The target is a phosphopantetheine-protein transferase from Eubacteriales, an enzyme of the family that attaches phosphopantetheine to carrier proteins. The binder is a nanobody of 118 residues.

Target sequence: MIKIYVEEFDLAEGENKHEREHQEGELLLRKGLKEDYGIEYGDGIPVPVLKGRHGKPQLKDYPHIYHNISHTEGLAACALGDVPVGIDVELIRPFSEKIIRKVMSDQEKEQYGKLKGEERTAFFFKIWTLKESYVKAAGWGITIPLTDFSFHLEPVGVTCSVPGVQVVQYCVKKRYILSICSFEQTEITISV

Starting nanobody: QVQLQESGGGLVQAGGSLRLSCAASAATSRFLQYGWYRQAPGKERAAAAAASIDGYIYAADSVKGRFTISRDNAKNTVYLQMNSLKPEDTAVYYCAAQRQAGPGKVYWGQGTQVTVSS

Predicted structure:
């Protein structure tokens, strides 16, 4: 079972963006630990984590509770579950096309090339967040090179050319793309 | 287990209208994405119209301006209003949905036949 917590937020004038995004992610992790597992940490006490070799934090006190946090300007998300999970969120914005050669398969590049304007930009972030969620879900595991497999975007749902890759994707307020990846066929609940 | 059931199909004259309905079984979770796919004789199943929970709308070029997708969250039901029907719209129409809570897969209905006569 995997539960997803999402929170929109506004930056106050003069507020540090990076610190606020980190704070919102921590709040979602605390909320999920309390609601799903009955685990509470005192106010002002950070949730203890161990940093992995790939930079993915793991809960120090609860090694069988998997989590992943992602944030972008104005949105934070946290995944919690009994199985490894990856989550990635992005604000749809201008981006450098140089990254495409490292991320997209030939099939995905072909689809990208047929699009223009806002649809083209949205397609990039749809693929990007799917690939990032996949990498995060794998954590310490072996991953297929990103250009060697494809996500197929449909008006309803997303499929992957690699068997056993479970993904869920949706847009928030037509501004954000959120992608979740797991390698287990398990229940995913999104608190929206 | 969620099951999707289509209704509202049938035979209609060209220029006519039909409204398809897709009801979810006893499951109560909302749909993240939902839509209607169709499979014409001798063709692959393709999306006709779809929507997301945040209000994004997709419509295939062949149906833009003629087909309208909507939903009723209280009834857990998705609708497709089809106007100005053409013989080329003849197909089996399938409801498809991805749920807010569930195993992350797309659920499919059994299909309903729409036949548009000249």

The site comprises strands and loops toward the target's C-terminus, from E154 onward. Target P155 and V156 lie against nanobody side chains from the framework and all three CDRs. Target Y170 and C171 meet CDR1 and CDR2, while CDR3 runs along target E187 to I190. Numbering is sequential along each chain and follows no antibody scheme. All structures are computed, and every outcome rests on a prediction rather than a measurement.

## Variant 1: D54N/G55L

The CDR2 pair D54N/G55L scores far below the starting design, which is the first baseline. In that design, D54 rests against target C171 and G55 grazes target K174. The variant has no reliable pose, so the lost charge and the added bulk are only possible causes.

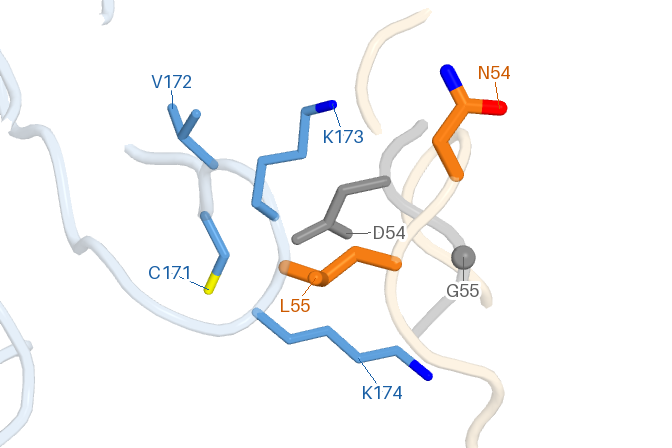
D54N/G55L is laid onto the earlier pose, with old side chains gray, new ones orange, and target C171 to K174 blue. These views use one predicted model apiece and draw its polar contacts as dashes; some don't hold up in repeat predictions, and the text doesn't count them.

## Variant 2: Q33W/V106L

Q33W/V106L is predicted to weaken binding greatly. Q33 in CDR1 and V106 in CDR3 both touch target V156, and Q33 hydrogen-bonds to the backbone of target G157. Larger side chains may crowd this loop, although the variant cannot be placed with confidence.

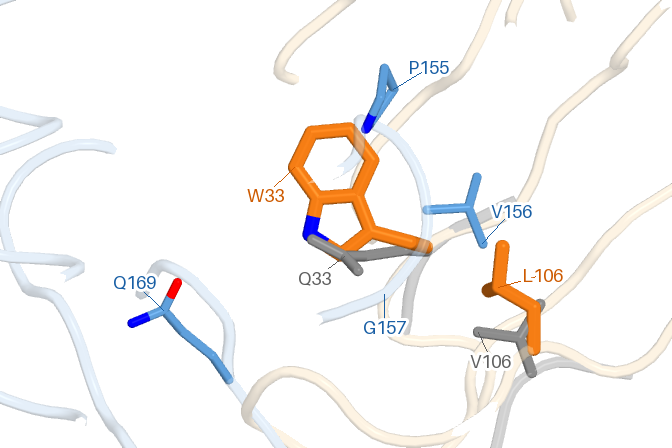
Q33W/V106L is overlaid on the earlier pose beside target P155, V156, G157 and Q169.

## Variant 3: D54S/G102H

With D54S/G102H, the design falls far below the baseline. Before mutation, D54 touches target C171, and the backbone of G102 in CDR3 hydrogen-bonds to target E187 and I188. Histidine may fit poorly where the chains approach so closely, but no dependable pose emerges to show this.

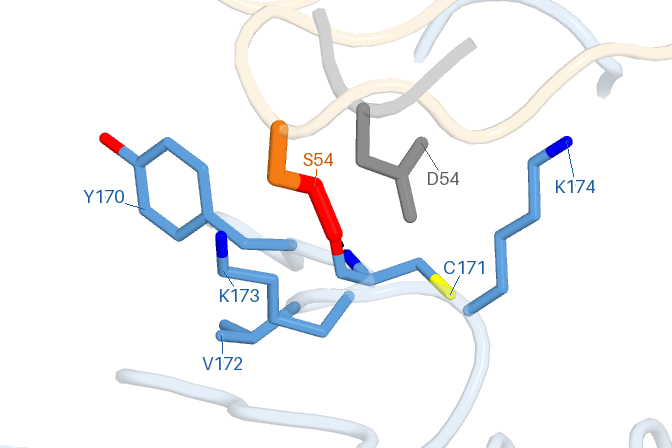
D54S is shown beside target Y170 to K174.

## Variant 4: A101S/K105Q

The CDR3 pair A101S/K105Q scores above the baseline and is carried forward. A101 packs against target T189, whereas S101 only brushes E187, I188 and T189. Position 105 makes no lasting contact as either lysine or glutamine. A hydroxyl may suit the polar surroundings of position 101, but the contacts do not explain the gain.

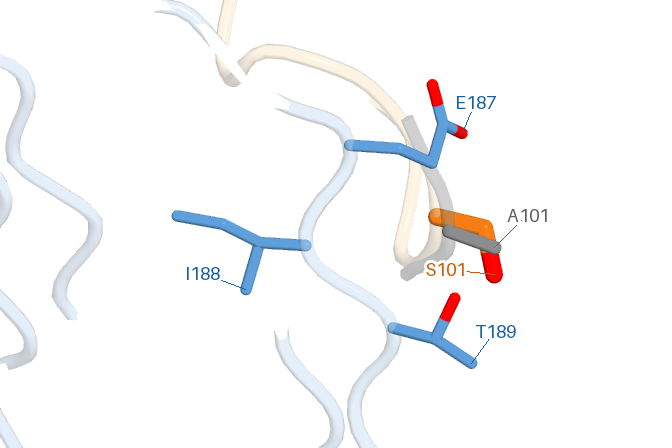
A101S is shown with target E187, I188 and T189.

## Variant 5: Q33N/G35I

A large loss of binding is predicted for Q33N/G35I in CDR1. Asparagine shortens the side chain that reaches the backbone of target G157, and isoleucine adds bulk where G35 just meets target V156. Either could unseat the target loop, though the variant's position is too uncertain to tell.

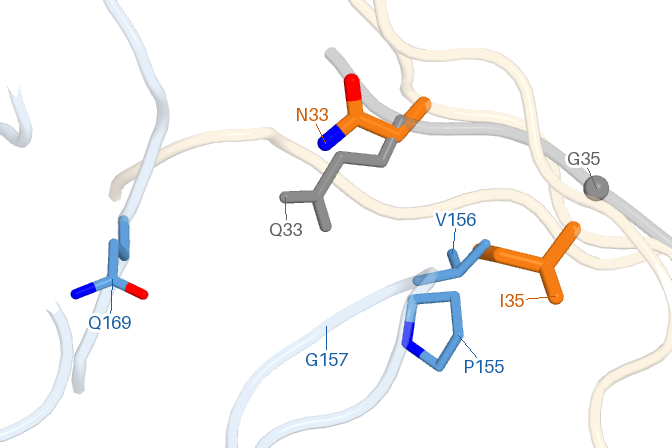
Q33N/G35I is superimposed on the earlier pose near target P155, V156, G157 and Q169.

## Variant 6: Q33S/D54N

Q33S/D54N scores below the baseline. S33 still touches target V156 but lacks the hydrogen bond to G157. In the baseline, D54 lies against target C171 and V172 and bonds to the K173 backbone; N54 instead lies against Y170 and bonds to the C171 backbone. Nanobody S101 also gains contact with target E187. Serine's short reach is a plausible cost, but it cannot be separated from the shift at position 54.

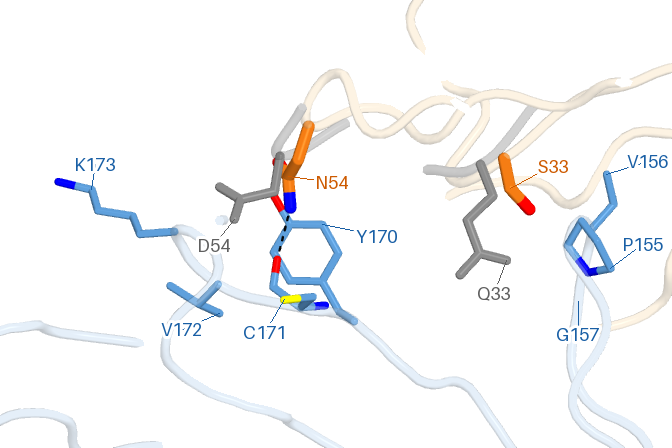
Q33S/D54N is shown with target P155 to G157 and Y170 to K173.

## Variant 7: Y34S/A96Q

Predicted binding weakens sharply with Y34S/A96Q. A96, at the base of CDR3, packs against target V156, which Y34 in CDR1 only skims. The variant yields no trustworthy pose. Glutamine may be too large and polar beside the valine, or the tyrosine may help support the nanobody's own structure.

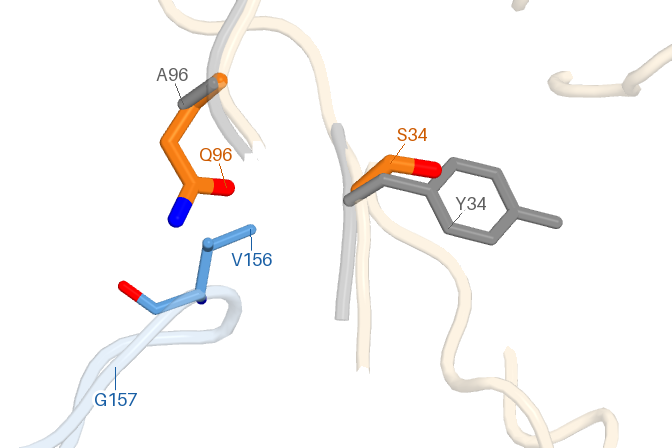
Y34S/A96Q is laid onto the earlier pose next to target V156 and G157.

## Variant 8: A96Y/P103H

A96Y/P103H scores far below the baseline. Both mutations put aromatic rings into CDR3, one where A96 meets target V156 and one where the P103 backbone bonds to target Q166. The new contacts cannot be modelled reliably. Crowding at position 96 would fit both this result and the preceding one, although neither isolates it.

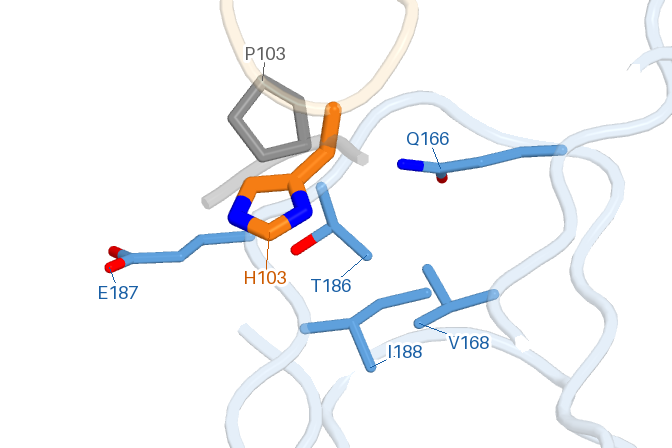
P103H is shown near target Q166, V168 and T186 to I188.

## Variant 9: P103T

P103T is predicted to strengthen binding, and it joins A101S/K105Q in the baseline. T103 keeps the backbone hydrogen bond to target Q166, and the differences appear elsewhere. Nanobody Q33 gains a bond to the target P155 backbone. Nanobody Q100 gains one from its backbone to target Y170 and loses one to the I190 backbone. Removing the proline ring may let CDR3 settle more comfortably along the target.

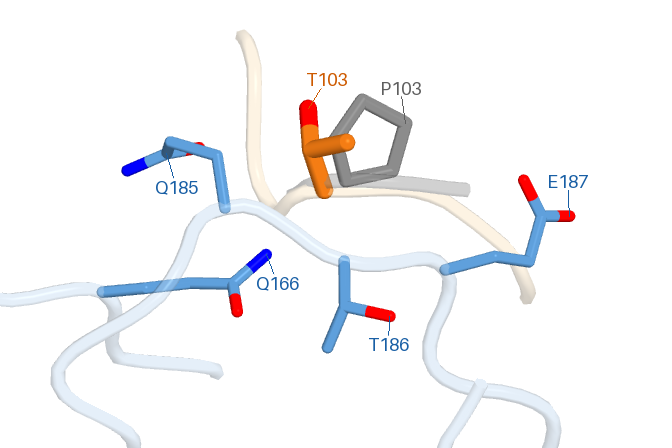
P103T is shown with target Q166 and Q185 to E187.

## Variant 10: G102Y

The single mutation G102Y drops the design far below the baseline. Y102 lies against target E187, but the backbone-to-backbone bond with I188 disappears. The contacts of nanobody Q100 with target I190 and S101 with T189 are also lost, as is the bond from Q33 to P155. The ring seems to push this stretch of CDR3 off the target strand.

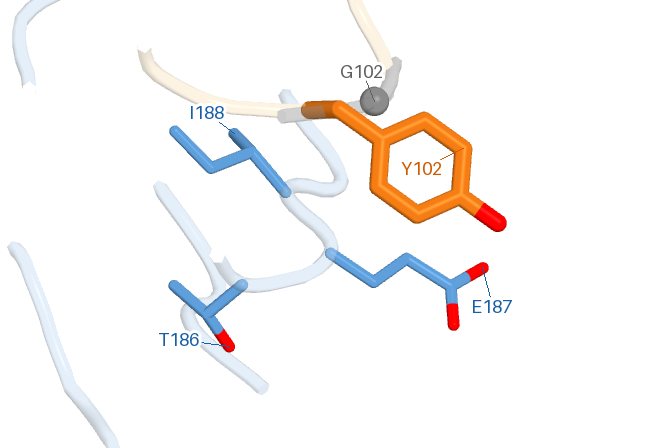
G102Y is shown beside target T186, E187 and I188.

## Variant 11: T28V/G102N

T28V/G102N is expected to weaken binding greatly. Position 28 in CDR1 has no persistent target contact before or after. N102 retains the backbone pairing with target I188 and adds contact with E187. However, nanobody Q33, Q100 and T103 lose their hydrogen bonds to target P155, Y170 and Q166, respectively, suggesting a disturbance that spreads beyond the mutated sites.

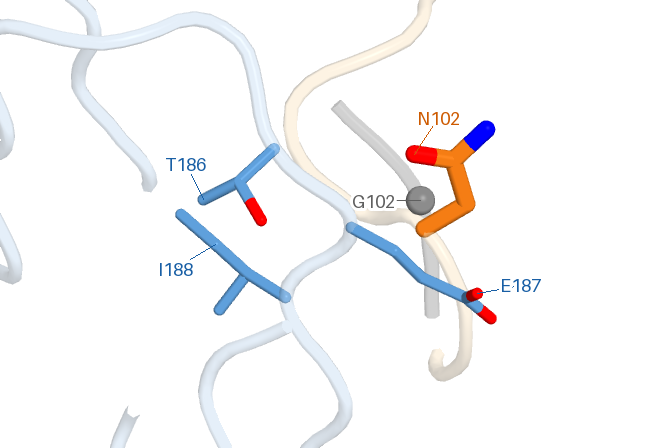
G102N is shown with target T186, E187 and I188.

## Variant 12: G102N

On its own, G102N scores below the baseline. The pairing with target I188 survives, and nanobody L32 and Q100 gain interactions with I190, but the bonds from Q33 to P155 and from Q100 to Y170 are again lost. Glycine may allow a loop shape that asparagine and tyrosine both disturb. The larger drop with T28V present implies a further cost that the contacts at position 28 do not explain.

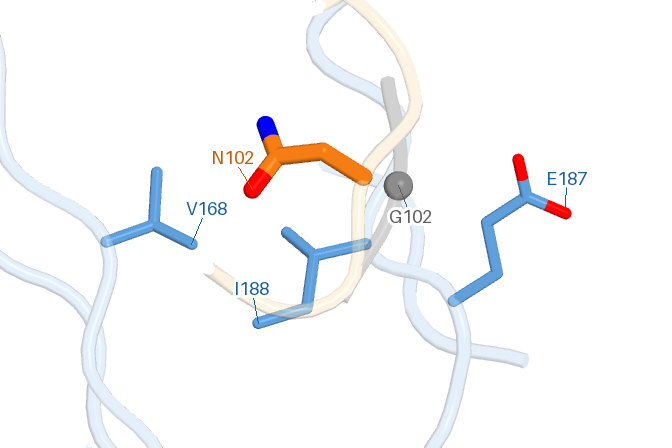
G102N is shown with target V168, E187 and I188.

## Variant 13: D54N/V106I

For D54N/V106I, the prediction is much weaker binding. N54 touches target V172, giving up the aspartate's contact with C171 and its bond to the K173 backbone. I106 reaches target G157 as well as V156. Nanobody Q33 trades its bonds to P155 and G157 for contacts with Q169 and Y170, while A50 leaves P155 and L32 gains I190. The hold on the target loop appears to loosen, and either mutation could be responsible.

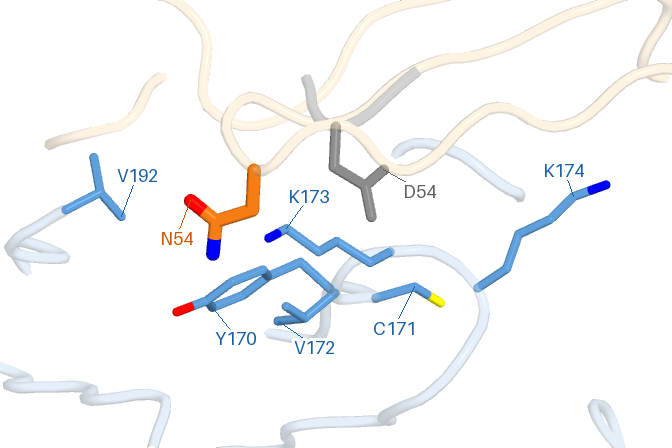
D54N is shown among target Y170 to K174 and V192.

## Variant 14: S101A

S101A, a return to the starting residue, scores below the baseline. Here S101 packs against target T189, whereas alanine makes only glancing contact with E187 to T189. Because Q105 remains, this comparison isolates a benefit of serine. The packing difference runs opposite to that in variant 4, so contact with T189 alone is unlikely to explain the preference.

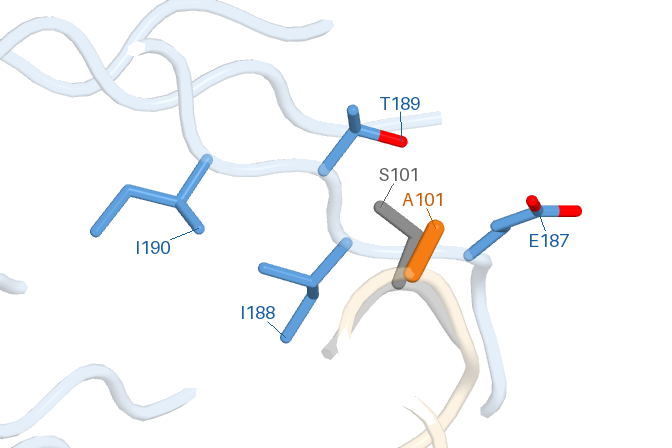
S101A is shown alongside target E187 to I190.

## Variant 15: L32Y/Q100M

L32Y/Q100M scores above the baseline, and both mutations are kept. Y32 preserves the leucine's contact with target Y170 and adds a hydrogen bond to the C171 backbone. M100 keeps its backbone bond to Y170 and extends its packing from I190 to Y170 and V192, although nanobody Q33 loses its bond to P155. Flexible, nonpolar methionine plausibly suits this hydrophobic patch, and tyrosine offers both a ring and a hydroxyl. Their separate contributions are unknown.

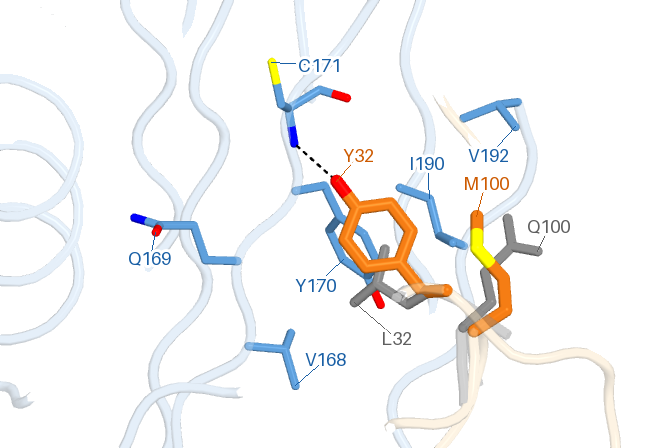
L32Y/Q100M is shown with target V168 to C171, I190 and V192.

## Variant 16: S101R/T103Q

S101R/T103Q is predicted to weaken binding by a wide margin. R101 still touches target T189 and forms a salt bridge with E187, but nanobody R99 loses its own bridge to that glutamate. Q103 lies against target Q185 and T186 and lacks the backbone bond to Q166. Nanobody A96 also loses its packing with V156, and M100 with Y170. The new charge pair seems merely to replace an existing one while the fit of CDR3 suffers.

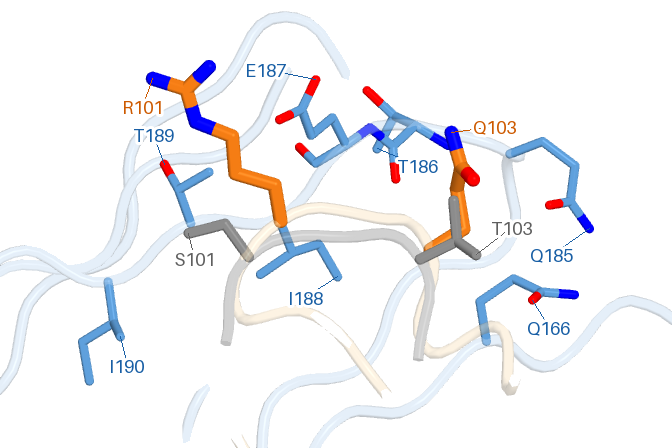
S101R/T103Q is shown with target Q166 and Q185 to I190.

## The resulting design

The best design is variant 15, which carries L32Y/Q100M/A101S/P103T/K105Q and scores far above the start, with a confidently predicted interface.

Final nanobody: QVQLQESGGGLVQAGGSLRLSCAASAATSRFYQYGWYRQAPGKERAAAAAASIDGYIYAADSVKGRFTISRDNAKNTVYLQMNSLKPEDTAVYYCAAQRMSGTGQVYWGQGTQVTVSS

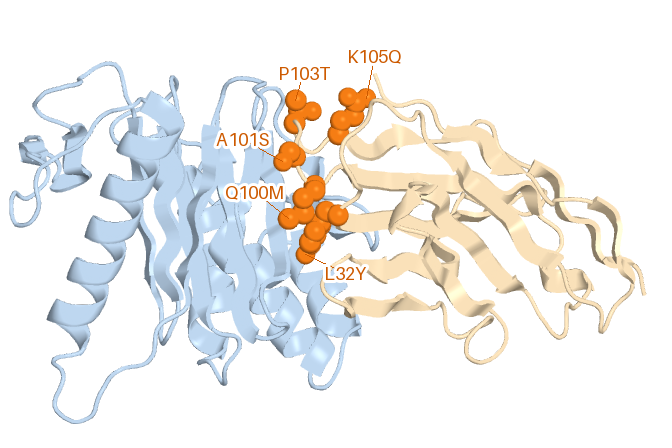
The whole final complex has the target in pale blue and the nanobody in pale orange, with side chains that differ from the start as orange spheres.

## What the target favors

Around target P155 and V156, the predictions favor the original lining: small A47, A50 and A96, aromatic Y37 and Y58, and compact V106. Y37 also hydrogen-bonds to target E154, and Q33 reaches the G157 backbone. Every variant altering position 33, 96 or 106 scores lower, though always with a second mutation present. Positions 37, 47, 50 and 58 are untested.

At the patch formed by target Y170, I190 and V192, they favor nonpolar M100 together with Y32, which can both pack and hydrogen-bond. Aspartate is the safer choice at position 54, beside target C171, again on evidence from paired mutations.

Along target E187 to I190, they favor a CDR3 with R99 available for the salt bridge, small polar S101 and T103, and glycine at position 102, preserving the backbone bonds to I188 and Q166. The changes to avoid are a side chain at 102, long residues at 101 and 103 together, and extra bulk around target V156. In these models, a new contact is seldom worth the displacement of existing ones.